# An antibody Fv against a bacterial lactonase-family protein

## The target and its site

The target is a bacterial lactonase family protein, and the sequence shown may be just one of its domains. The binder is an antibody Fv, a heavy variable domain (HC) paired with a light one (LC). Every structure and every binding effect described here was computed; none was measured.

Target: MTISDADARPRAVLGYLPDGTTNLVFADAQGTSRAVVGVEPDGSTHALFSDRAGKIRTLVGVGADGVPSVSVLNENQGGGSPEAP

Starting Fv: VH: DVQLQESGPSLVKPSQTLSLTCSVTGDSIGREYWSWIRKFPGNRLEYMGYVNDDGDVYYNPSLKSRISITRDTSKNQYYLDLNSVTTEDTATYYCANISYSYWGQGTLVTVSA VL: DIVLTQSPATLSVTPGNSVSLSCRASQSIQGYLHWYQQKSHESPRLLIKFVVLRMSGIPSRFSGSGSGTDFTLSINSVETEDFGMYFCQQGDVENFTFGGGTKLEIK

Predicted starting complex, target first:
Amino acid sequence: MTISDADARPRAVLGYLPDGTTNLVFADAQGTSRAVVGVEPDGSTHALFSDRAGKIRTLVGVGADGVPSVSVLNENQGGGSPEAP
Amino acid sequence: DVQLQESGPSLVKPSQTLSLTCSVTGDSIGREYWSWIRKFPGNRLEYMGYVNDDGDVYYNPSLKSRISITRDTSKNQYYLDLNSVTTEDTATYYCANISYSYWGQGTLVTVSA
Amino acid sequence: DIVLTQSPATLSVTPGNSVSLSCRASQSIQGYLHWYQQKSHESPRLLIKFVVLRMSGIPSRFSGSGSGTDFTLSINSVETEDFGMYFCQQGDVENFTFGGGTKLEIK
């Protein structure tokens, strides 16, 4: 299911991925994915929030084991990748 | 811990059906999607498809007319059938649960006359 | 289908030096870009999920970055146990697709 703006650009997409993940993706007017919320087949959840360049800046989730996590990245994604719980 | 192991013939003739079994042992953490992946000579990986615990399937569109993935919950086994094979189907075949990053050791299947 | 092109195909490095491995997608990817390592005689191992998230137990010298169509796996100060194959993988619309791989080998 796709919601488009007045210029027919996709702005929200509710989808079902090949691995069984269900997600909702919000894109800005430039087509950049800015927010993603999903549930994976193992029951884990994720929310990915990206800046205007499409770089992930905040990643929030709960693992299949129930362990929550929040990761915040600087604008360069520098200093290395955050570790999953 | 969950362990996966592939089994089946290592040599299959062209035009035949390639049939593999994935045996799952150990404690399962959840109700999952059980996948088949293959690695060709030259190290290219291809996702083939899955079966889930409800019996739903997904097949890679490039294989859709030739592939069948099934399960037998009483034996804790999952199966791959790939019909009408050619030499281009020669690969190492893995069964996997990608969400938990559990992979079998892989089994090489050679398709040759 | 989304095609993932990895470069270089082979990367020779002296242990202790840092490297960057490239993965380029044929269309924009919505954060479902993951990195796997496969050492000789082993199954693939998930290193990085969602472009940037390092899996539990993966050394901090591994990191991921990128967006849109251009993604990078970085290994700071390569160690001898890091040699092997590295694959990017996407799970966006229609298909799971793996890149062709980069072989990291000792110089």
């Amino acid at each position: 299911m796709t919601i488009s703006d007045a210029d027919a650009r996709p702005r929200a997409v509710l989808g079902y991925l090949p691995d069984g993940t269900t997600n909702l993706v919000f894109a800005d007017a430039q087509g950049t994915s800015r927010a993603v919320v999903g549930v994976e087949p193992d029951g884990s959840t994720h929310a990915l929030f990206s800046d205007r360049a499409g770089k992930i800046r905040t990643l929030v989730g709960v693992g299949a084991d129930g362990v929550p996590s929040v990761s915040v990245l600087n604008e360069n994604q520098g200093g290395g990748s955050p570790e999953a719980p | 811990d969950v362990q996966l192991q592939e089994s089946g013939p290592s040599l299959v003739k062209p035009s035949q059906t390639l049939s593999l079994t994935c045996s799952v042992t150990g404690d399962s953490i959840g109700r999952e999607y059980w996948s088949w992946i293959r690695k060709f000579p030259g190290n290219r990986l291809e996702y083939m498809g899955y079966v889930n615990d409800d019996g739903d399937v997904y097949y890679n569109p490039s294989l859709k007319s030739r592939i069948s993935i099934t399960r037998d919950t009483s034996k804790n086994q999952y199966y791959l059938d790939l019909n009408s094979v050619t030499t281009e189907d020669t690969a190492t075949y893995y069964c996997a649960n990608i969400s938990y990053s559990y992979w079998g050791q892989g089994t090489l299947v050679t398709v040759s006359a | 289908d989304i095609v993932l092109t990895q470069s270089p195909a082979t990367l020779s490095v002296t242990p202790g030096n840092s490297v960057s491995l490239s993965c380029r997608a044929s269309q924009s990817i919505q954060g479902y870009l993951h990195w796997y390592q496969q050492k000789s005689h082993e199954s693939p191992r998930l290193l990085i999920k969602f472009v940037v998230l390092r899996m539990s137990g993966i050394p901090s010298r591994f990191s991921g970055s990128g967006s849109g169509t251009d993604f990078t796996l970085s290994i700071n100060s390569v160690e001898t146990e890091d040699f092997g194959m590295y694959f990017c993988q996407q799970g966006d619309v229609e298909n799971f697709t793996f890149g062709g791989g980069t072989k990291l080998e000792i110089k």

Residues are numbered sequentially along each chain as shown. The site combines strands and loops. Target Leu17, Val36, Leu48, Ile56 and Leu59 offer greasy surface, target Pro18 and Pro41 sit in loops, and target Asp19, Glu40 and Asp42 bring negative charge.

In the starting model, HC lay over the loops around target Pro18 and Pro41, while LC covered much of the strand surface. LC Tyr32 packed among target Leu17, Asn23, Val36 and His46, LC Lys49 formed a salt bridge with target Glu40, and LC Phe50 sat on target His46, Leu48 and Leu59. This design was the first reference.

## CDR-H1 and the light-chain loops

The first variant combined HC Y33R, LC L53R and LC V93Q. HC Tyr33, in CDR-H1, had packed on target Gly20 and Pro41. LC Leu53, in CDR-L2, had covered target Leu59, Pro82 and Ala84, and LC Val93, in CDR-L3, had only grazed target Pro18. The predicted effect was strongly negative, and the reference stayed unchanged. The model gave no trustworthy placement, so no new contacts can be read and no single edit can be blamed.

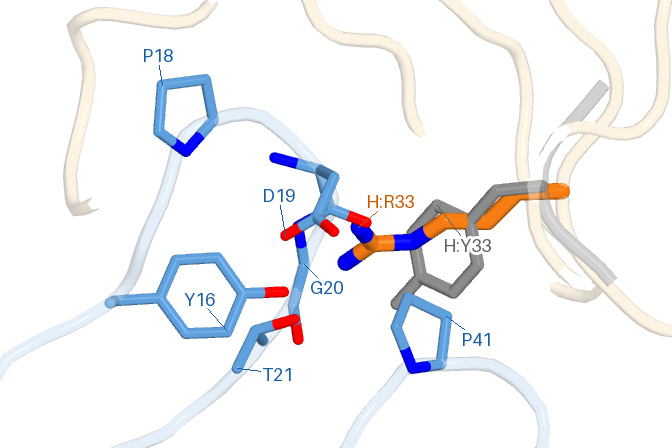
HC Y33R laid onto the earlier design's pose, with the old side chain gray, the new one orange and target residues, including Tyr16, Asp19 and Pro41, blue. Throughout, dashed lines are the polar contacts of just the one model drawn; the text counts only contacts that most of the models share.

The next variant paired HC Y33R with LC G91I. The tyrosine's contacts were those just described; LC Gly91, in CDR-L3, made only slight contact with target Leu17 and Pro18. Here the predicted effect was positive, and both edits entered the reference. HC Arg33 hydrogen-bonded to target Tyr16 and to the backbone of target Asp19, while still packing on target Gly20. LC Ile91 packed on target Leu17 and Asp19. A likely reason is that isoleucine supplied greasy surface that glycine lacks, though the two edits were not separated.

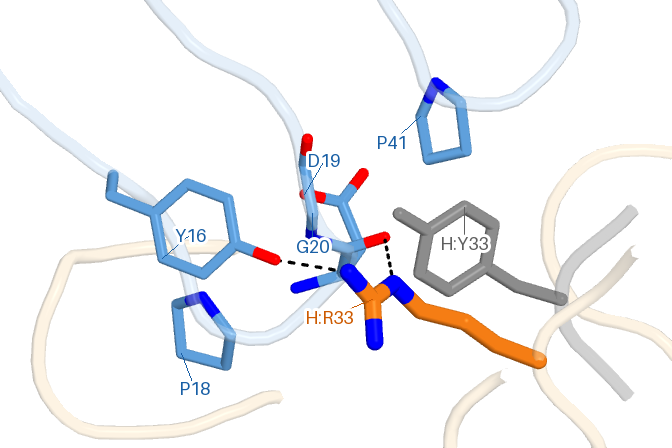
HC Y33R near target Tyr16, Pro18, Asp19, Gly20 and Pro41.

LC I91R and LC D92F followed. Ile91 had its packing on target Leu17 and Asp19, whereas LC Asp92 made only marginal contact with target Leu17 and Pro18. The predicted effect was negative, so neither edit was kept. LC Arg91 gained a salt bridge with target Glu40 and LC Phe92 packed on target Leu17, but LC Val93 lost its own packing on Leu17 and HC Arg33 lost Gly20. The new charge pair evidently did not make up for the rest of the change.

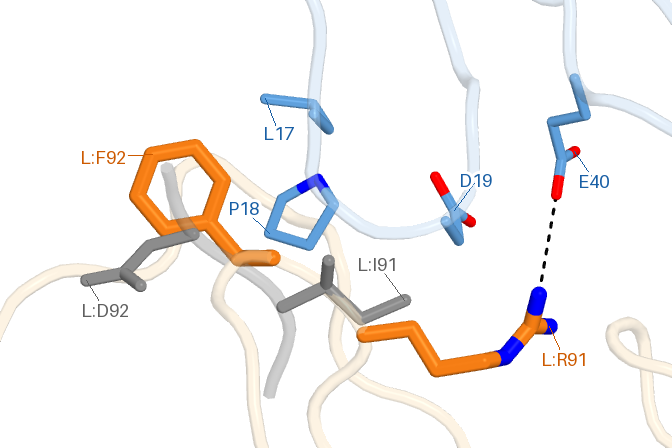
LC I91R and D92F near target Leu17, Pro18, Asp19 and Glu40.

## CDR-H3 and its light-chain neighbours

HC S99G and LC D92N came next. HC Ser99, in CDR-H3, lightly touched target Asp42, and LC Asp92 was still at the margin near target Leu17 and Pro18. For this pair the predicted effect was strongly negative, and the reference was retained. No reliable pose emerged, and the slight contacts of the old residues do not explain so large a drop.

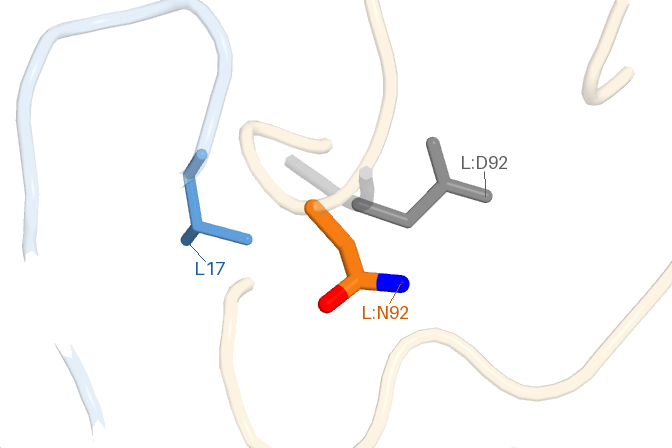
LC D92N near target Leu17.

Another variant carried HC S99N, LC F50M and LC E94D. Ser99 and LC Glu94 each had only slight contact, with target Asp42 and Pro18 respectively, while LC Phe50 packed on target His46, Leu48 and Leu59. The result was a negative predicted effect, and all three edits were dropped. LC Met50 held His46 and Leu48 and reached target Glu40, but lost Leu59; neither Asn99 nor Asp94 made a lasting contact. HC Tyr50 also lost its hydrogen bond to the backbone of target Pro18. Replacing a broad aromatic ring may have cost something, but the edits were not tested apart.

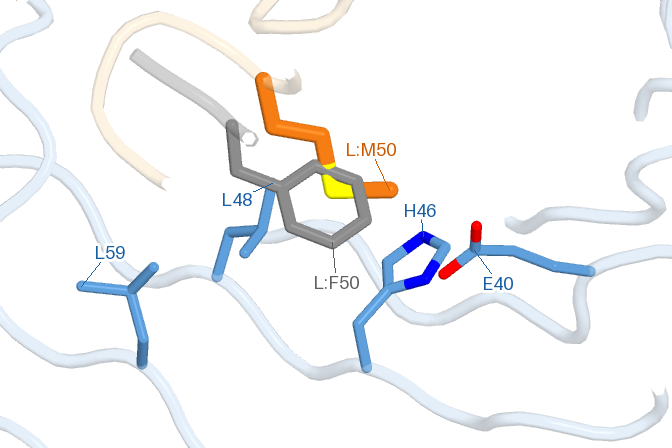
LC F50M near target Glu40, His46, Leu48 and Leu59.

HC R33K was then combined with HC S99N. Arg33 had its hydrogen bonds to target Tyr16 and the Asp19 backbone, plus packing on Gly20; Ser99 still only brushed target Asp42. The predicted effect was essentially neutral, and the reference kept Arg33 and Ser99. HC Lys33 packed on target Pro41 instead, and HC Asn99 hydrogen-bonded to target Asp42. The new contacts may simply have offset those lost.

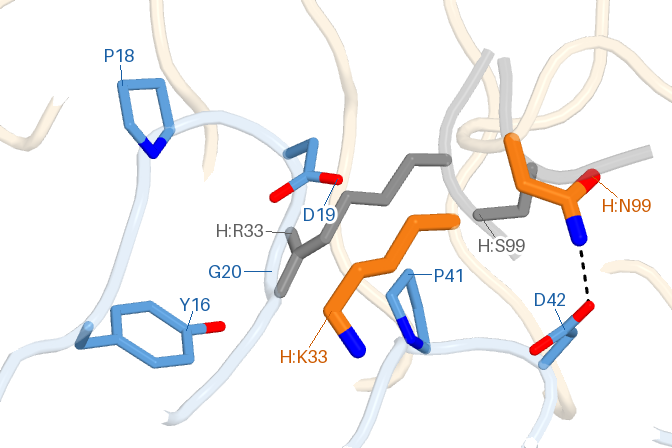
HC R33K and S99N near target Tyr16, Pro18, Asp19, Gly20, Pro41 and Asp42.

HC Y100D, LC I91V and LC V93N were introduced together. HC Tyr100, in CDR-H3, had no lasting target contact; LC Ile91 packed on target Leu17 and Asp19, and LC Val93 on Leu17. This variant's predicted effect was strongly negative, leaving the reference as it was. Its pose could not be trusted. Polar asparagine is a poor match for greasy Leu17, which may have contributed, but the three edits cannot be disentangled.

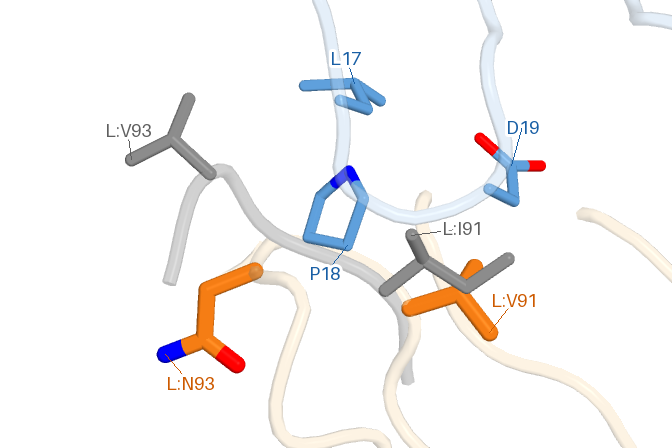
LC I91V and V93N laid onto the earlier design's pose, near target Leu17, Pro18 and Asp19.

## CDR-L2, CDR-L1 and the tip of CDR-H3

LC L53K and LC F96M formed the next variant. In the reference, LC Leu53 just reached target Leu59 and Ser71, and LC Phe96, in CDR-L3, packed on target Pro18 and Asp19. The predicted effect was positive, and both edits were carried forward. LC Lys53 hydrogen-bonded to target Ser69, and LC Met96 kept the contacts of the phenylalanine. A polar lysine probably suited the serine better than leucine could, although HC Arg33 lost its packing on Gly20.

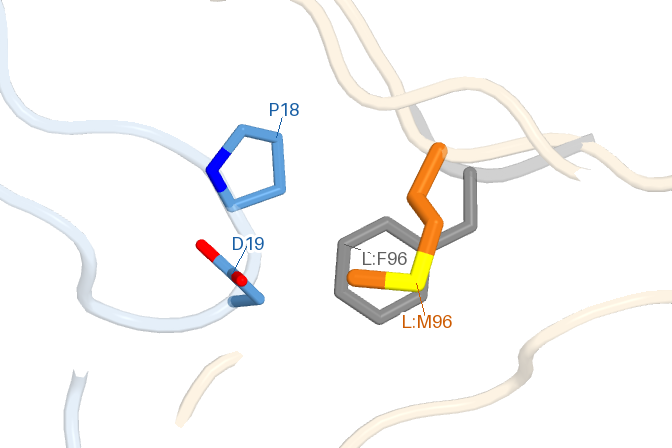
LC F96M near target Pro18 and Asp19.

HC S99R and LC G31F were tried on this updated reference. Ser99 made faint contact with target Asp42, and LC Gly31, in CDR-L1, with target Leu48 and Ile56. The outcome was a negative predicted effect, and neither edit was adopted. Yet the new side chains were busy: HC Arg99 packed on target Asp19, Gly20 and Pro41, and LC Phe31 on Ser33, Val36, Leu48 and Ile56. The whole pose shifted, and HC Tyr58 lost target Pro18. The contact changes alone do not account for the result.

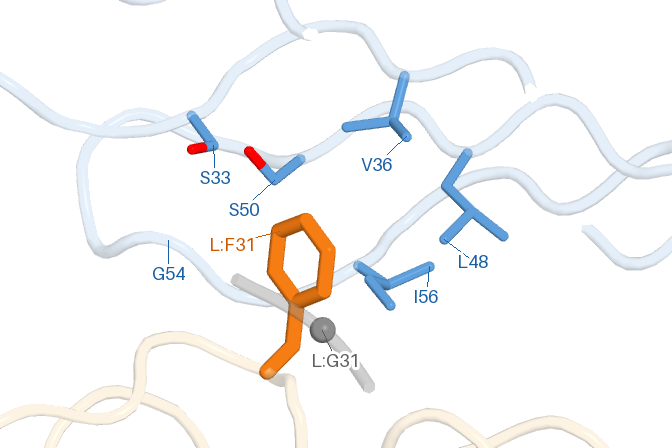
LC G31F near target Ser33, Val36, Leu48, Ser50, Gly54 and Ile56.

Next came HC S99G, HC Y100K and LC G31H. Ser99 and Gly31 had the same faint contacts as before, and Tyr100 had none that lasted. The predicted effect was strongly positive, and all three edits joined the reference. HC Lys100 packed on target Pro41 and Asp42, LC His31 packed on Ile56, and HC Gly99 stayed lightly placed. The pose shifted again, and HC Arg33 now hydrogen-bonded to the backbones of target Leu17 and Pro18. Lysine's positive charge beside Asp42 is a plausible contributor, but the gain belongs to the set.

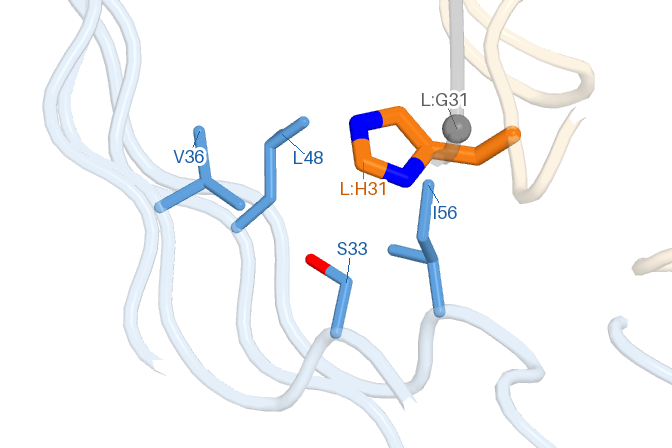
LC G31H near target Ser33, Val36, Leu48 and Ile56.

## CDR-H3 position 99 and the light-chain groove

HC G99V and LC D92E were changed together. Gly99 lightly touched target Asp19, Pro41 and Asp42, and Asp92 touched Pro18. A strongly negative predicted effect followed, and the reference stood. HC Val99 packed on Asp19 and Pro41, but HC Lys100 lost Pro41 and LC Met96 lost Asp19. The bulkier residue may have displaced its neighbours, while LC Glu92 touched no more than aspartate had.

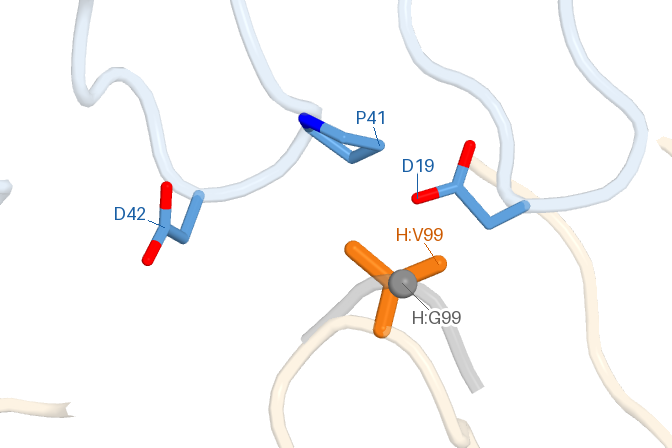
HC G99V near target Asp19, Pro41 and Asp42.

LC Y32R and LC K49N altered the groove itself. Tyr32 packed on target Leu17 and hydrogen-bonded to Asn23, and Lys49 held its salt bridge with target Glu40. The predicted effect was negative, and both original residues stayed. LC Arg32 kept Leu17 but not the bond to Asn23, and LC Asn49 made a hydrogen bond to Glu40. Neutral asparagine cannot replace lysine's charge attraction, a likely part of the loss.

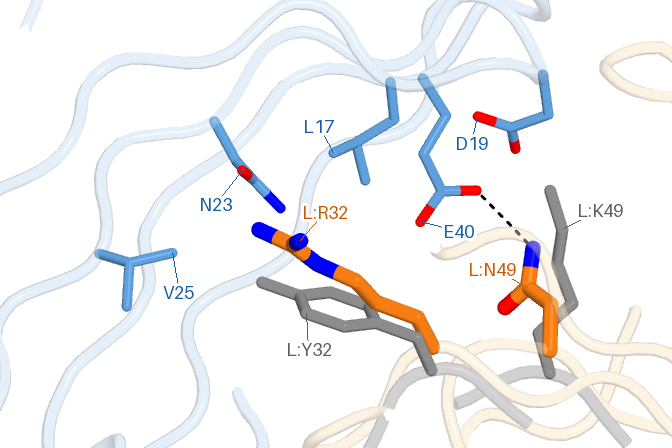
LC Y32R and K49N near target Leu17, Asp19, Asn23, Val25 and Glu40.

LC K49E was paired with LC F50Y. Lys49 had the same salt bridge, and Phe50 now packed on target Glu40 and His46. The predicted effect was strongly negative, so the reference did not change. No dependable pose was obtained. Placing glutamate near target Glu40 would be expected to cause repulsion, though F50Y was not tested alone.

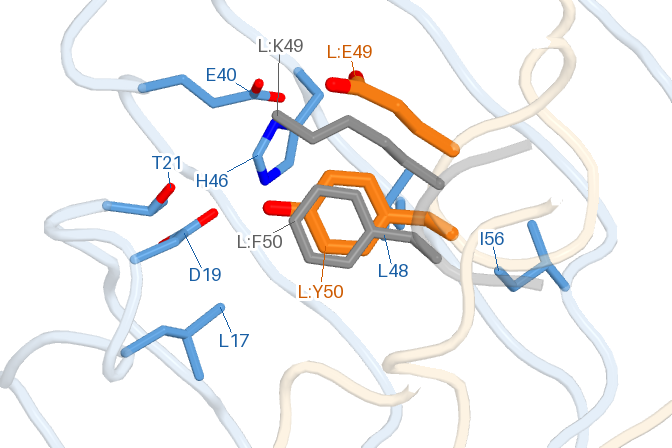
LC F50Y and K49E near target residues including Leu17, Glu40, His46 and Leu48.

HC G99L and LC H31F came together after that. Gly99 had only its light touches, and His31 packed on target Ile56. Again the predicted effect was strongly negative, and neither edit was kept. HC Leu99 packed on Asp19 and Pro41, and LC Phe31 on Ser33, Val36 and Ile56. However, HC Arg33 lost its packing on Pro18 and its hydrogen bond to the Leu17 backbone. Added greasy contact apparently did not compensate for this.

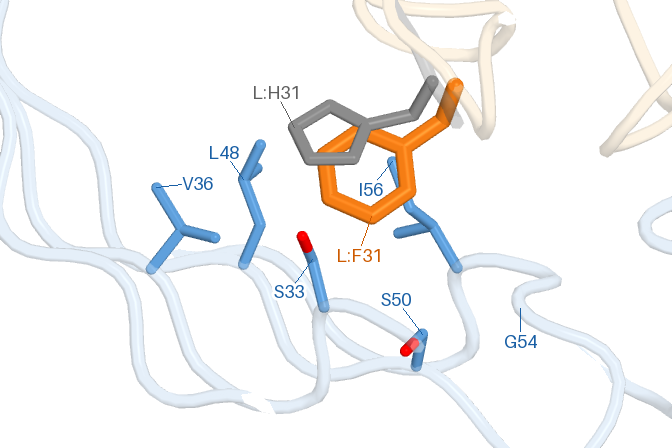
LC H31F near target Ser33, Val36, Leu48, Ser50, Gly54 and Ile56.

## CDR-H1 and CDR-H3 together

HC R33W and HC I98N were made in one variant. Arg33 packed on target Tyr16 and Pro18 and hydrogen-bonded to the Leu17 and Pro18 backbones; HC Ile98 barely met Asp19. The predicted effect was negative, and the reference was kept. HC Trp33 packed on Tyr16, Asp19 and Gly20, while HC Asn98 hydrogen-bonded to the backbones of Pro18 and Asp19. HC Lys100, though, lost both Pro41 and Asp42. Tryptophan lacks arginine's charge and much of its hydrogen-bonding capacity, which may have mattered.

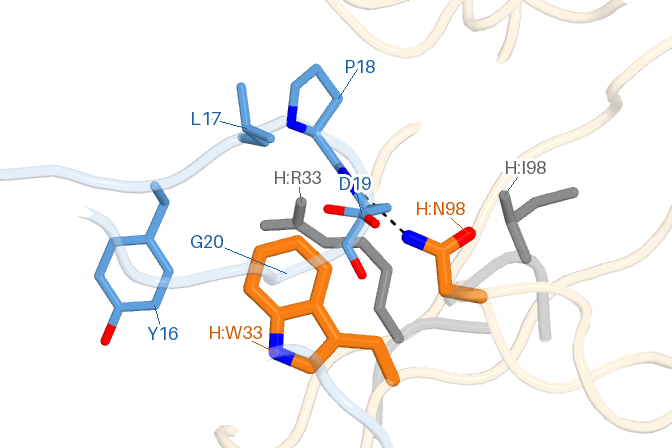
HC R33W and I98N near target Tyr16, Leu17, Pro18, Asp19 and Gly20.

## The whole interface

The best design overall was therefore the reference set by HC S99G, HC Y100K and LC G31H, which also carried HC Y33R and LC G91I, L53K and F96M. Its predicted improvement over the start was large, and its modelled interface was confident. In that final model, LC Lys53 formed a salt bridge with target Glu40 and hydrogen-bonded to Ser44.

Final Fv: VH: DVQLQESGPSLVKPSQTLSLTCSVTGDSIGRERWSWIRKFPGNRLEYMGYVNDDGDVYYNPSLKSRISITRDTSKNQYYLDLNSVTTEDTATYYCANIGKSYWGQGTLVTVSA VL: DIVLTQSPATLSVTPGNSVSLSCRASQSIQHYLHWYQQKSHESPRLLIKFVVKRMSGIPSRFSGSGSGTDFTLSINSVETEDFGMYFCQQIDVENMTFGGGTKLEIK

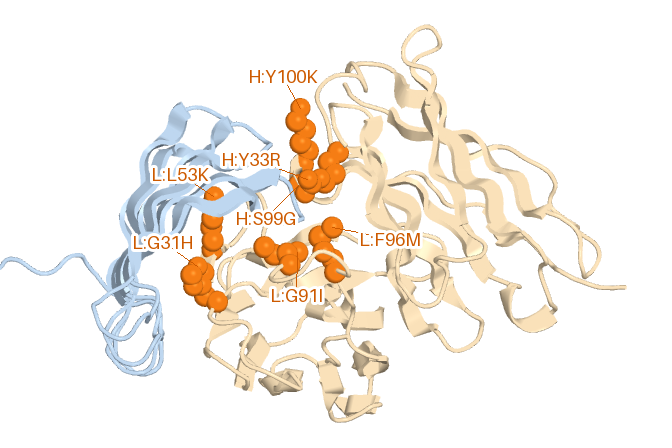
The whole final complex, with the target pale blue, the binder pale orange and the side chains that differ from the start shown as orange spheres.

## What this target wants from a binder

The predictions favor a positive, hydrogen-bonding side chain at HC 33, facing target Tyr16 to Asp19. Arginine served in the best design, and lysine was about equal when paired with S99N. At HC 100 they favor lysine beside target Pro41 and Asp42; the variant with aspartate there failed. Small glycine at HC 99 belonged to the best design, while variants with arginine, valine or leucine fared worse, always with another edit present.

On LC, the predictions favor keeping Lys49 opposite target Glu40, along with aromatic Tyr32 and Phe50. Position 91 seems to want a greasy residue, with isoleucine the best seen, and position 96 tolerated methionine. Lysine at 53 and histidine at 31 came in with successful sets, so their separate worth is unsettled. Every change to Asp92 accompanied a loss, but never alone.

What to avoid, on this evidence, is negative charge near Glu40 and bulk added for contact's sake: several variants gained packing and were still predicted to bind less well.